# Exploring a nanobody interface, swap by swap

Our target is a DUF3630 family protein from Pseudomonadota.

Target sequence: MAKTYLFLKPSELPLSASDLSAESVSPIGAEEVATCLKQALPSLAWSSPTEASGETENGWVEFSQPGEGSTRSLALRCSLRSDYSSLVQSLCDRFGWVAFDQTPMMFQPHRIPTAV

Starting nanobody, numbered sequentially along the chain: DVQLVESGGGLVHPGGSLRLSCAASGRTFSIYVMGWFRQAPGKDREFVAAINWRTGSTYYADSVQGRFTISRDNDKNSVYLQMNSLKPEDTAVYYCAALSFGFGIKLDVLYEYWGRGTQVTVSS

Folding the sequences together gives this model.
């Protein structure tokens, strides 16, 4: 069993989830994601330019960019048995990403997560 | 994780009908919405229709409202797109996609899982 977070690069902060549109997000390319994740989580093993996994303080993680060709999102699959909210928040804070979990809660840089 | 396989595309005359199918397999319990998108050559991918997996609520792009009907079959983990009164403008590759969220249903960037697509050609 796994839980999923989806990271987006917002065009403006703070992002309004109720007004979300194609204009609300910018591309987050594979080179950018790889640079960011190698900086933040250097122990990850990369199985392709868009897929990485490994152990973190919070537990096992699997990152991928779903979709074909260029992508506008980054997915994190992780264990239901651990709390990954601090990791997710730290990535948002550090790289200016927003993230959604499946409840959904929205994570934004330097803000307390809010229900959507 | 989740695999999506489309079928039912083909060539049809204007005014004709086609029924697209999308079979989902894998960890489908996490899906909230199943959607159809299409992309014509040289154009951006656009939303066509979606159905909430839990409630059965349906959503349509203005350009297909009244002509297309999306439905689901819970027993087969499948969704269908009945396309009636087809026009040459409907010519595109049609993609099935799955969304793990209850919002942003028309926004392709939020859909995590995608099929390979099925070609629909409407031509005399």
């Amino acid at each position: 069993m796994a839980k999923t977070y989806l990271f987006l690069k917002p065009s403006e902060l703070p992002l309004s989830a109720s007004d979300l549109s194609a204009e609300s997000v910018s591309p987050i390319g594979a080179e950018e994601v790889a640079t960011c994740l190698k900086q933040a989580l250097p122990s990850l093993a990369w199985s392709s330019p868009t897929e990485a996994s490994g152990e973190t303080e919070n537990g096992w993680v699997e990152f991928s960019q779903p979709g074909e060709g260029s992508t506008r999102s980054l997915a994190l699959r992780c264990s239901l048995r651990s709390d990954y909210s601090s990791l997710v928040q730290s990535l948002c804070d550090r790289f200016g990403w927003v993230a959604f979990d499946q409840t959904p809660m929205m994570f934004q840089p330097h803000r307390i997560p809010t229900a959507v | 994780d989740v695999q999506l396989v489309e079928s039912g595309g083909g060539l049809v005359h204007p005014g004709g009908s086609l029924r697209l199918s999308c079979a989902a397999s894998g960890r489908t319990f996490s899906i909230y919405v199943m959607g159809w998108f299409r992309q014509a050559p040289g154009k951006d991918r656009e939303f066509v229709a979606a159905i909430n997996w839990r409630t059965g609520s349906t959503y349509y792009a203005d350009s297909v409202q009244g002509r297309f009907t999306i439905s689901r079959d819970n027993d087969k983990n499948s969704v269908y797109l009945q396309m009636n009164s087809l026009k040459p403008e409907d010519t595109a590759v049609y993609y099935c996609a799955a969304l793990s969220f209850g919002f942003g249903i028309k926004l392709d960037v939020l859909y995590e899982y995608w099929g390979r697509g099925t070609q629909v050609t409407v031509s005399s």

Every structure and binding effect here comes from a computer model, and none has been measured.

## 1. p.Tyr32Arg, p.Phe103Met and p.Leu107Gln

We begin with three swaps in the binder. Tyr32 grazes target Gln102, while in the CDR3 loop, Phe103 rests on target Phe100, Pro104 and Val116, and Leu107 on target Leu20 and Ser21.

Predicted binding is weaker, so the starting nanobody remains the working design. The model cannot place this mutant reliably, and we cannot single out one swap.

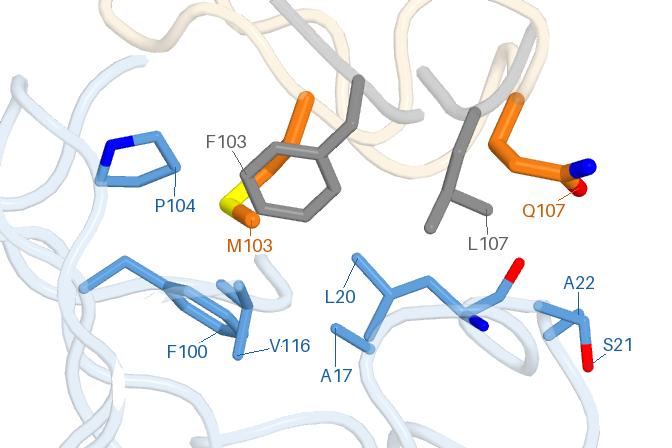
Binder swaps p.Phe103Met and p.Leu107Gln, with old side chains gray, new ones orange, and target residues, including Leu20 and Phe100, blue. Each close-up shows one of several predicted models, with close polar atoms joined by dashes; the description keeps to bonds found in a majority of the models.

## 2. p.Glu112Leu

Further along CDR3, Glu112 lightly brushes target Thr4, Leu6, Pro66 and Ala75. Leucine here is predicted to be beneficial, and it joins the working design.

Leu112 settles against target Thr4 and Leu6, although binder Asp108 loses its salt bridge to target Arg72. This patch of strand probably suits a nonpolar side chain better than a charge, which is costly to take out of water.

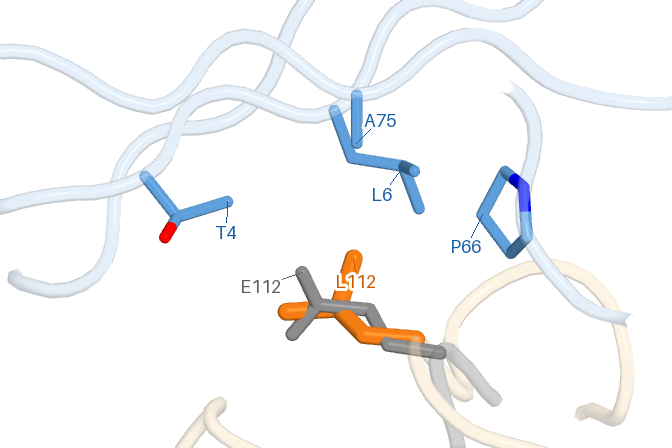
Binder swap p.Glu112Leu beside target Thr4, Leu6, Pro66 and Ala75.

## 3. p.Phe101Asp

Now take binder Phe101, which lies against target Leu6, Phe100, Asp101 and Gln102. Aspartate brings a large predicted loss, so phenylalanine stays.

We have no trustworthy structure to inspect. Plausibly, the swap removes hydrophobic contact while putting a negative charge near the target's own Asp101.

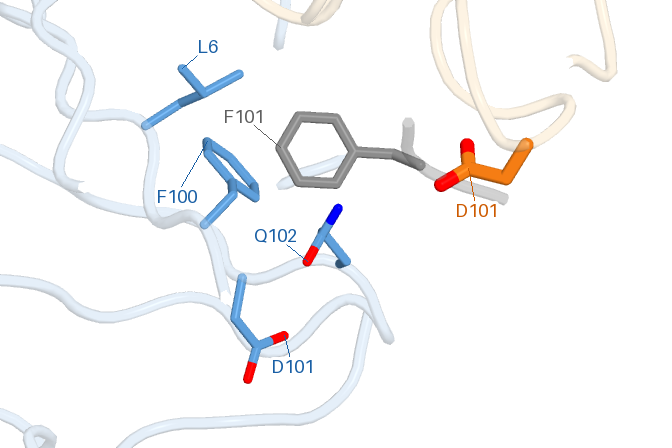
Binder swap p.Phe101Asp with target Leu6, Phe100, Asp101 and Gln102.

## 4. p.Val109Ser

Val109, also in CDR3, contacts target Leu8 and Leu20 in the working design. Serine is predicted to strengthen binding, and we carry it forward.

Ser109 makes a backbone hydrogen bond to target Ser73. Binder Leu110 reaches target Leu8, binder Phe101 trades target Leu6 and Gln102 for Pro104, and binder Arg27 no longer sits near the like-charged target Arg77. The benefit may come from this wider resettling.

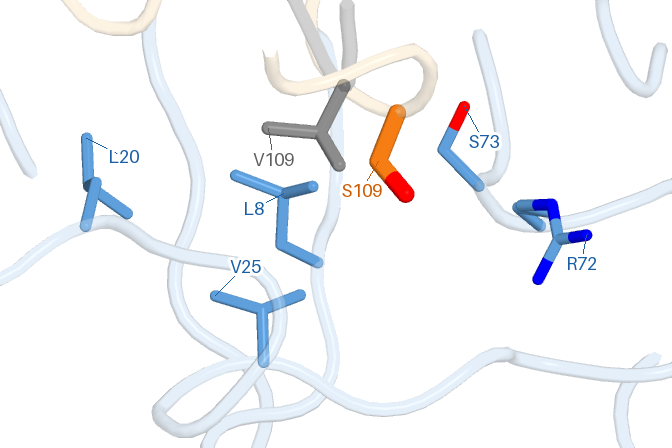
Binder swap p.Val109Ser near target Leu8, Leu20 and Ser73.

## 5. p.Tyr111Arg

Binder Tyr111 only skims target Pro66. What happens with arginine? The mutant is far less likely to bind, by the model, and we set it aside.

No dependable binding arrangement emerges, and that faint contact does not explain the result. Perhaps tyrosine supports the shape of CDR3.

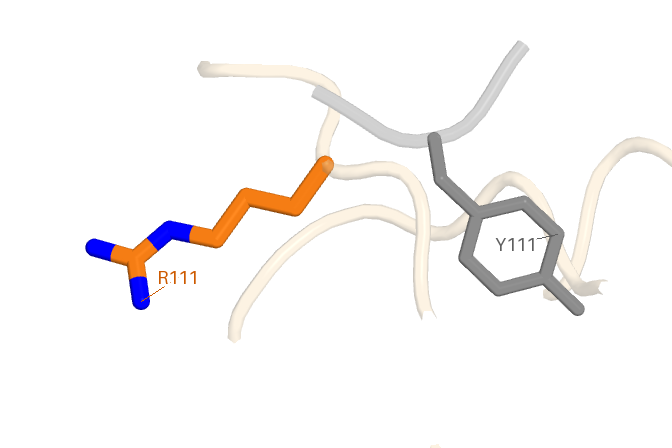
Binder swap p.Tyr111Arg, with no target residue close enough to draw.

## 6. p.Leu107Tyr

Binder Leu107 currently nestles against target Leu20, Ser21 and Val25. With tyrosine, predicted binding is much weaker, so we keep leucine.

The modelled complex is too uncertain to give contacts, but a rigid ring with a polar tip may be too much for this spot.

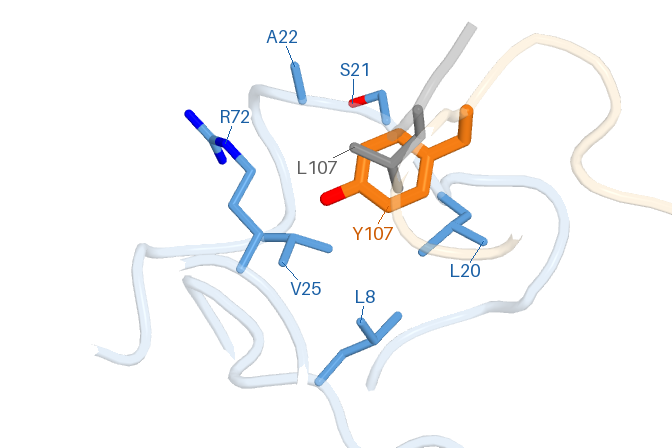
Binder swap p.Leu107Tyr beside target Leu20, Ser21 and Val25.

## 7. p.Phe29Ser, p.Thr55Gly and p.Ser109Tyr

This mutant changes all three binding loops. Phe29 in CDR1 and Thr55 in CDR2 have no lasting target contact, while Ser109 has its backbone hydrogen bond to target Ser73. The result is a predicted gain, and all three swaps enter the working design.

Ser29 and Gly55 remain unengaged. Tyr109 spreads across target Leu8, Ser21, Val25 and Arg72 and hydrogen-bonds to the Ser21 backbone, while binder Leu110 releases target Leu8 and Phe100. Tyrosine is a tempting explanation, but this mutant does not isolate it.

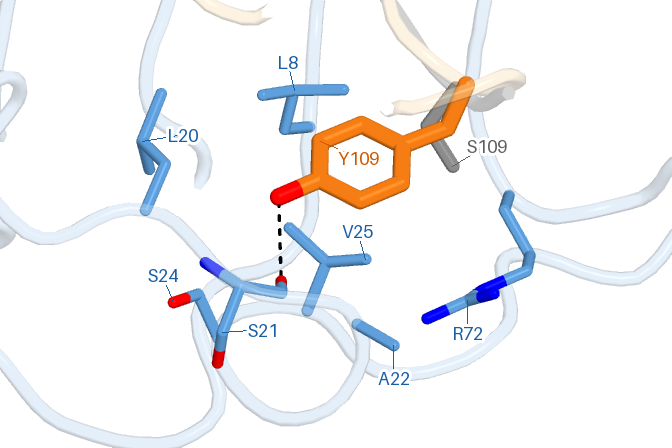
Binder swap p.Ser109Tyr among target Leu8, Ser21, Val25 and Arg72.

## 8. p.Phe103Tyr

Here we add a hydroxyl to binder Phe103, which sits among target Leu20, Phe100, Pro104 and Val116. The swap is predicted to be strongly deleterious, and we drop it.

Tyr103 makes only glancing contact with those residues and target Ala17. This hydrophobic cluster probably lacks room or a bonding partner for the hydroxyl.

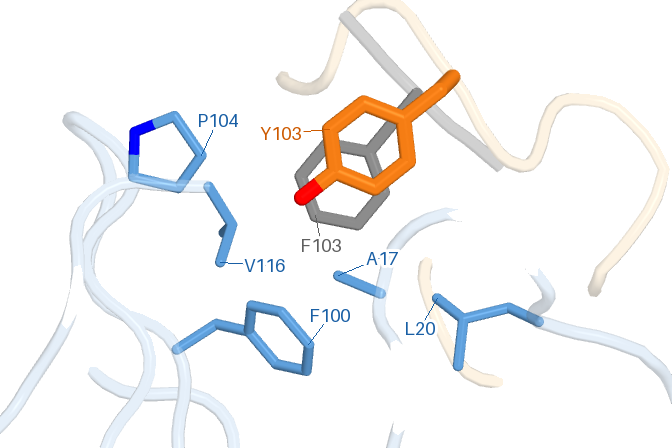
Binder swap p.Phe103Tyr with target Leu20, Phe100, Pro104 and Val116.

## 9. p.Ser30Arg, p.Phe101Arg and p.Leu112Tyr

In CDR1, Ser30 just reaches target Gln102. Binder Phe101 leans on target Phe100 and Pro104, and binder Leu112 on target Thr4 and Leu6. Together, the swaps are predicted to weaken binding, and none is kept.

Arg30 hydrogen-bonds to the backbone of target Ala2, and Tyr112 adds target Ala75, but Arg101 has only a loose hold. Losing the ring at 101 may outweigh the new contacts, though we cannot separate the effects.

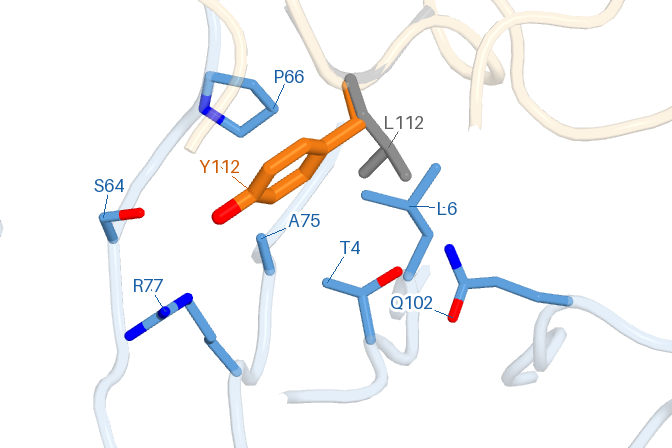
Binder swap p.Leu112Tyr near target Thr4, Leu6 and Ala75.

## 10. p.Tyr109Val

Suppose we restore the original valine in place of binder Tyr109, which covers target Leu8, Ser21, Val25 and Arg72. The predicted loss is large, and tyrosine stays.

Valine retains target Leu8 and Arg72 but gives up Val25 and Ser21, hydrogen bond included. Since serine earlier outperformed valine, size alone is no explanation; tyrosine's particular reach and bonding probably matter.

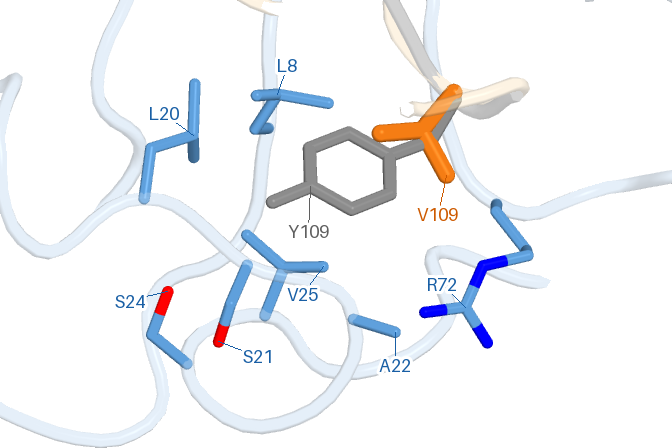
Binder swap p.Tyr109Val beside target Leu8, Ser21, Val25 and Arg72.

## 11. p.Phe103Trp, p.Leu107Ile and p.Tyr113Leu

Within CDR3, Phe103 occupies the target's hydrophobic cluster, Leu107 meets target Leu20 and Ser21, and Tyr113 brushes target Thr4. Predicted binding is far weaker with these swaps, so the working design stands.

Trp103 keeps the same partners, but Ile107 loses target Ser21, Leu113 finds no stable contact, and binder Trp114 leaves target Pro66. Altered bulk and branching may distort the loop's fit, with no single swap clearly responsible.

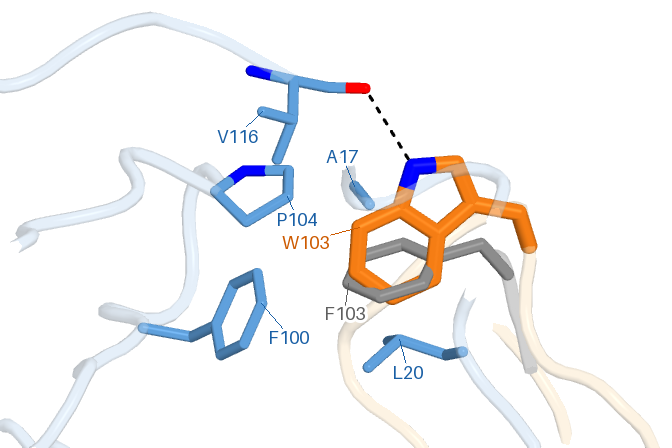
Binder swap p.Phe103Trp among target Leu20, Phe100, Pro104 and Val116.

## 12. p.Arg27Pro, p.Phe103Ser and p.Tyr109Phe

Arg27 in CDR1 rests on target Met1, binder Phe103 sits in the hydrophobic cluster, and binder Tyr109 bonds to target Ser21. This combination is predicted to be highly deleterious, and we leave it behind.

Pro27 and Ser103 both disengage. Phe109 preserves tyrosine's packing, with a backbone hydrogen bond to target Ser73 replacing the bond to Ser21. Vacating the cluster seems costly, but any of the three could contribute.

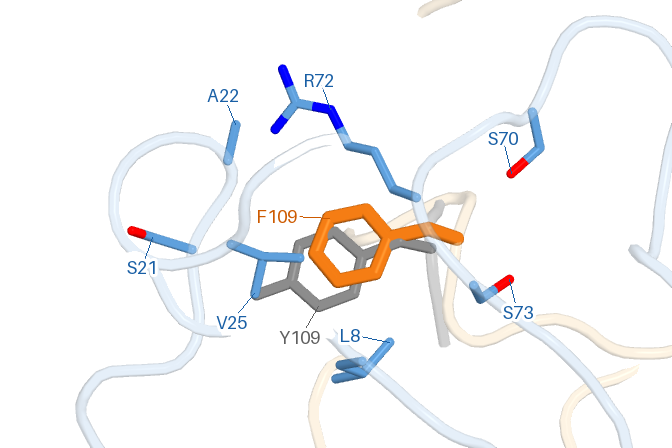
Binder swap p.Tyr109Phe with target Leu8, Ser21, Arg72 and Ser73.

## 13. p.Tyr113Ala

Now we trim binder Tyr113, which lightly touches target Thr4. Alanine is predicted to be about neutral, and we retain tyrosine.

Ala113 has no persistent target contact, suggesting that the ring adds little to the interface.

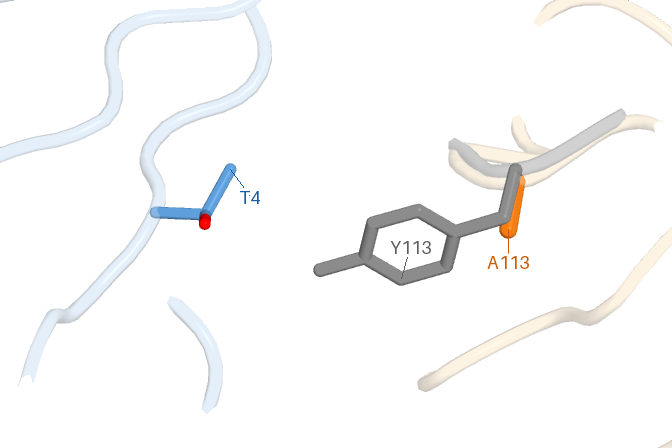
Binder swap p.Tyr113Ala beside target Thr4.

## 14. p.Tyr109His

Histidine puts a different ring at binder position 109, where tyrosine spans target Leu8, Ser21, Val25 and Arg72. By the model, this mutant is much less likely to bind, so Tyr109 remains.

His109 gains a backbone hydrogen bond to target Ser73 but, like valine, misses Ser21. Binder Phe101 and Phe103 also lose target Pro104 and Val116, respectively. The shorter ring apparently cannot reproduce tyrosine's fit.

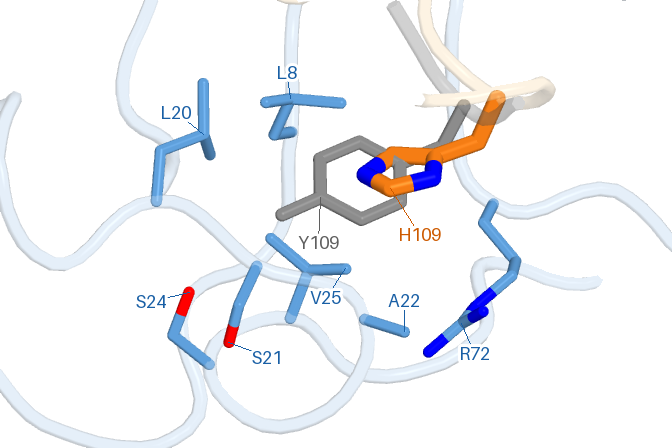
Binder swap p.Tyr109His near target Leu8, Ser21, Val25 and Arg72.

## 15. p.Arg27Val

Back in CDR1, Arg27 lies against target Met1. With valine, predicted binding is essentially unchanged, and we keep arginine.

Val27 contacts the same methionine, so this contact does not seem to need a positive charge.

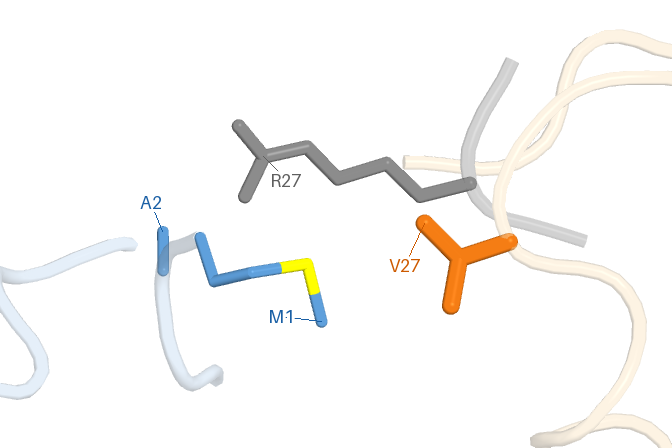
Binder swap p.Arg27Val with target Met1 and Ala2.

## 16. p.Phe101Met

Binder Phe101 presses on target Phe100 and Pro104. Methionine gives no clear predicted gain or loss, and the working design stays as it is.

Met101 holds target Phe100, and binder Ser100 gains a hydrogen bond to target Gln102, while binder Asp1 loses its salt bridge to target Arg77. A flexible nonpolar side chain appears adequate, perhaps helped by these offsetting changes.

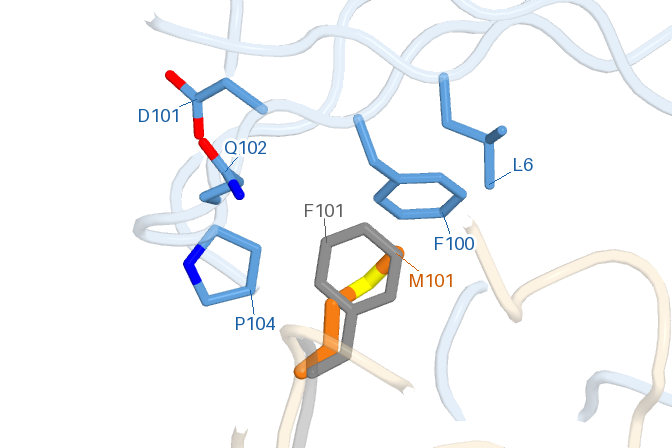
Binder swap p.Phe101Met beside target Phe100, Gln102 and Pro104.

## 17. p.Leu112Pro

Binder Leu112 sits against target Thr4 and Leu6. Proline is predicted to weaken binding sharply, so leucine stays.

Pro112 merely grazes target Thr4 and Pro66, and new hydrogen bonds from binder Arg27 and Ser100 do not compensate. Proline probably lacks leucine's reach, and it may also constrain the loop's backbone.

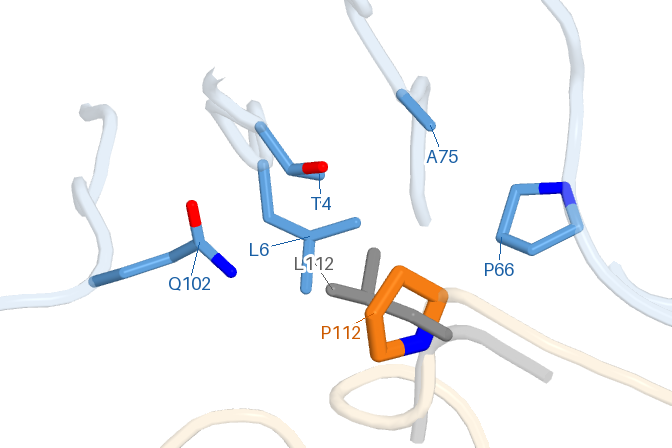
Binder swap p.Leu112Pro near target Thr4, Leu6 and Pro66.

## What this target wants from a binder

The best design overall is mutant 7, which differs from the start by p.Phe29Ser, p.Thr55Gly, p.Val109Tyr and p.Glu112Leu. Its predicted binding is far stronger, and its interface is modelled with confidence.

Final sequence: DVQLVESGGGLVHPGGSLRLSCAASGRTSSIYVMGWFRQAPGKDREFVAAINWRGGSTYYADSVQGRFTISRDNDKNSVYLQMNSLKPEDTAVYYCAALSFGFGIKLDYLYLYWGRGTQVTVSS

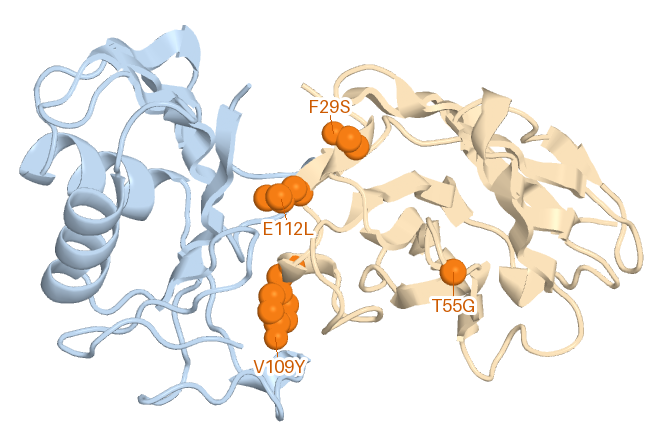
The whole final complex, with the target pale blue, the binder pale orange, and side chains that differ from the start as orange spheres.

The predictions favor a largely hydrophobic CDR3. They prefer phenylalanine at 103, against target Leu20, Phe100, Pro104 and Val116, and tyrosine at 109, combining broad packing with a hydrogen bond to the backbone of target Ser21. Leucine suits both 107, beside target Leu20 and Ser21, and 112, over target Thr4 and Leu6. Position 101 accepts phenylalanine or methionine. In the framework, Asp1 pairs with target Arg77 and Trp114 rests on target Pro66 and Gly67, though neither is varied here.

Binder positions 27 and 113 look more forgiving, tolerating valine and alanine, respectively. The predictions argue against charge at 101, tyrosine at 103 or 107, valine or histidine at 109, and proline at 112. They also disfavor arginine at 111, a reminder that a position with little target contact can still matter.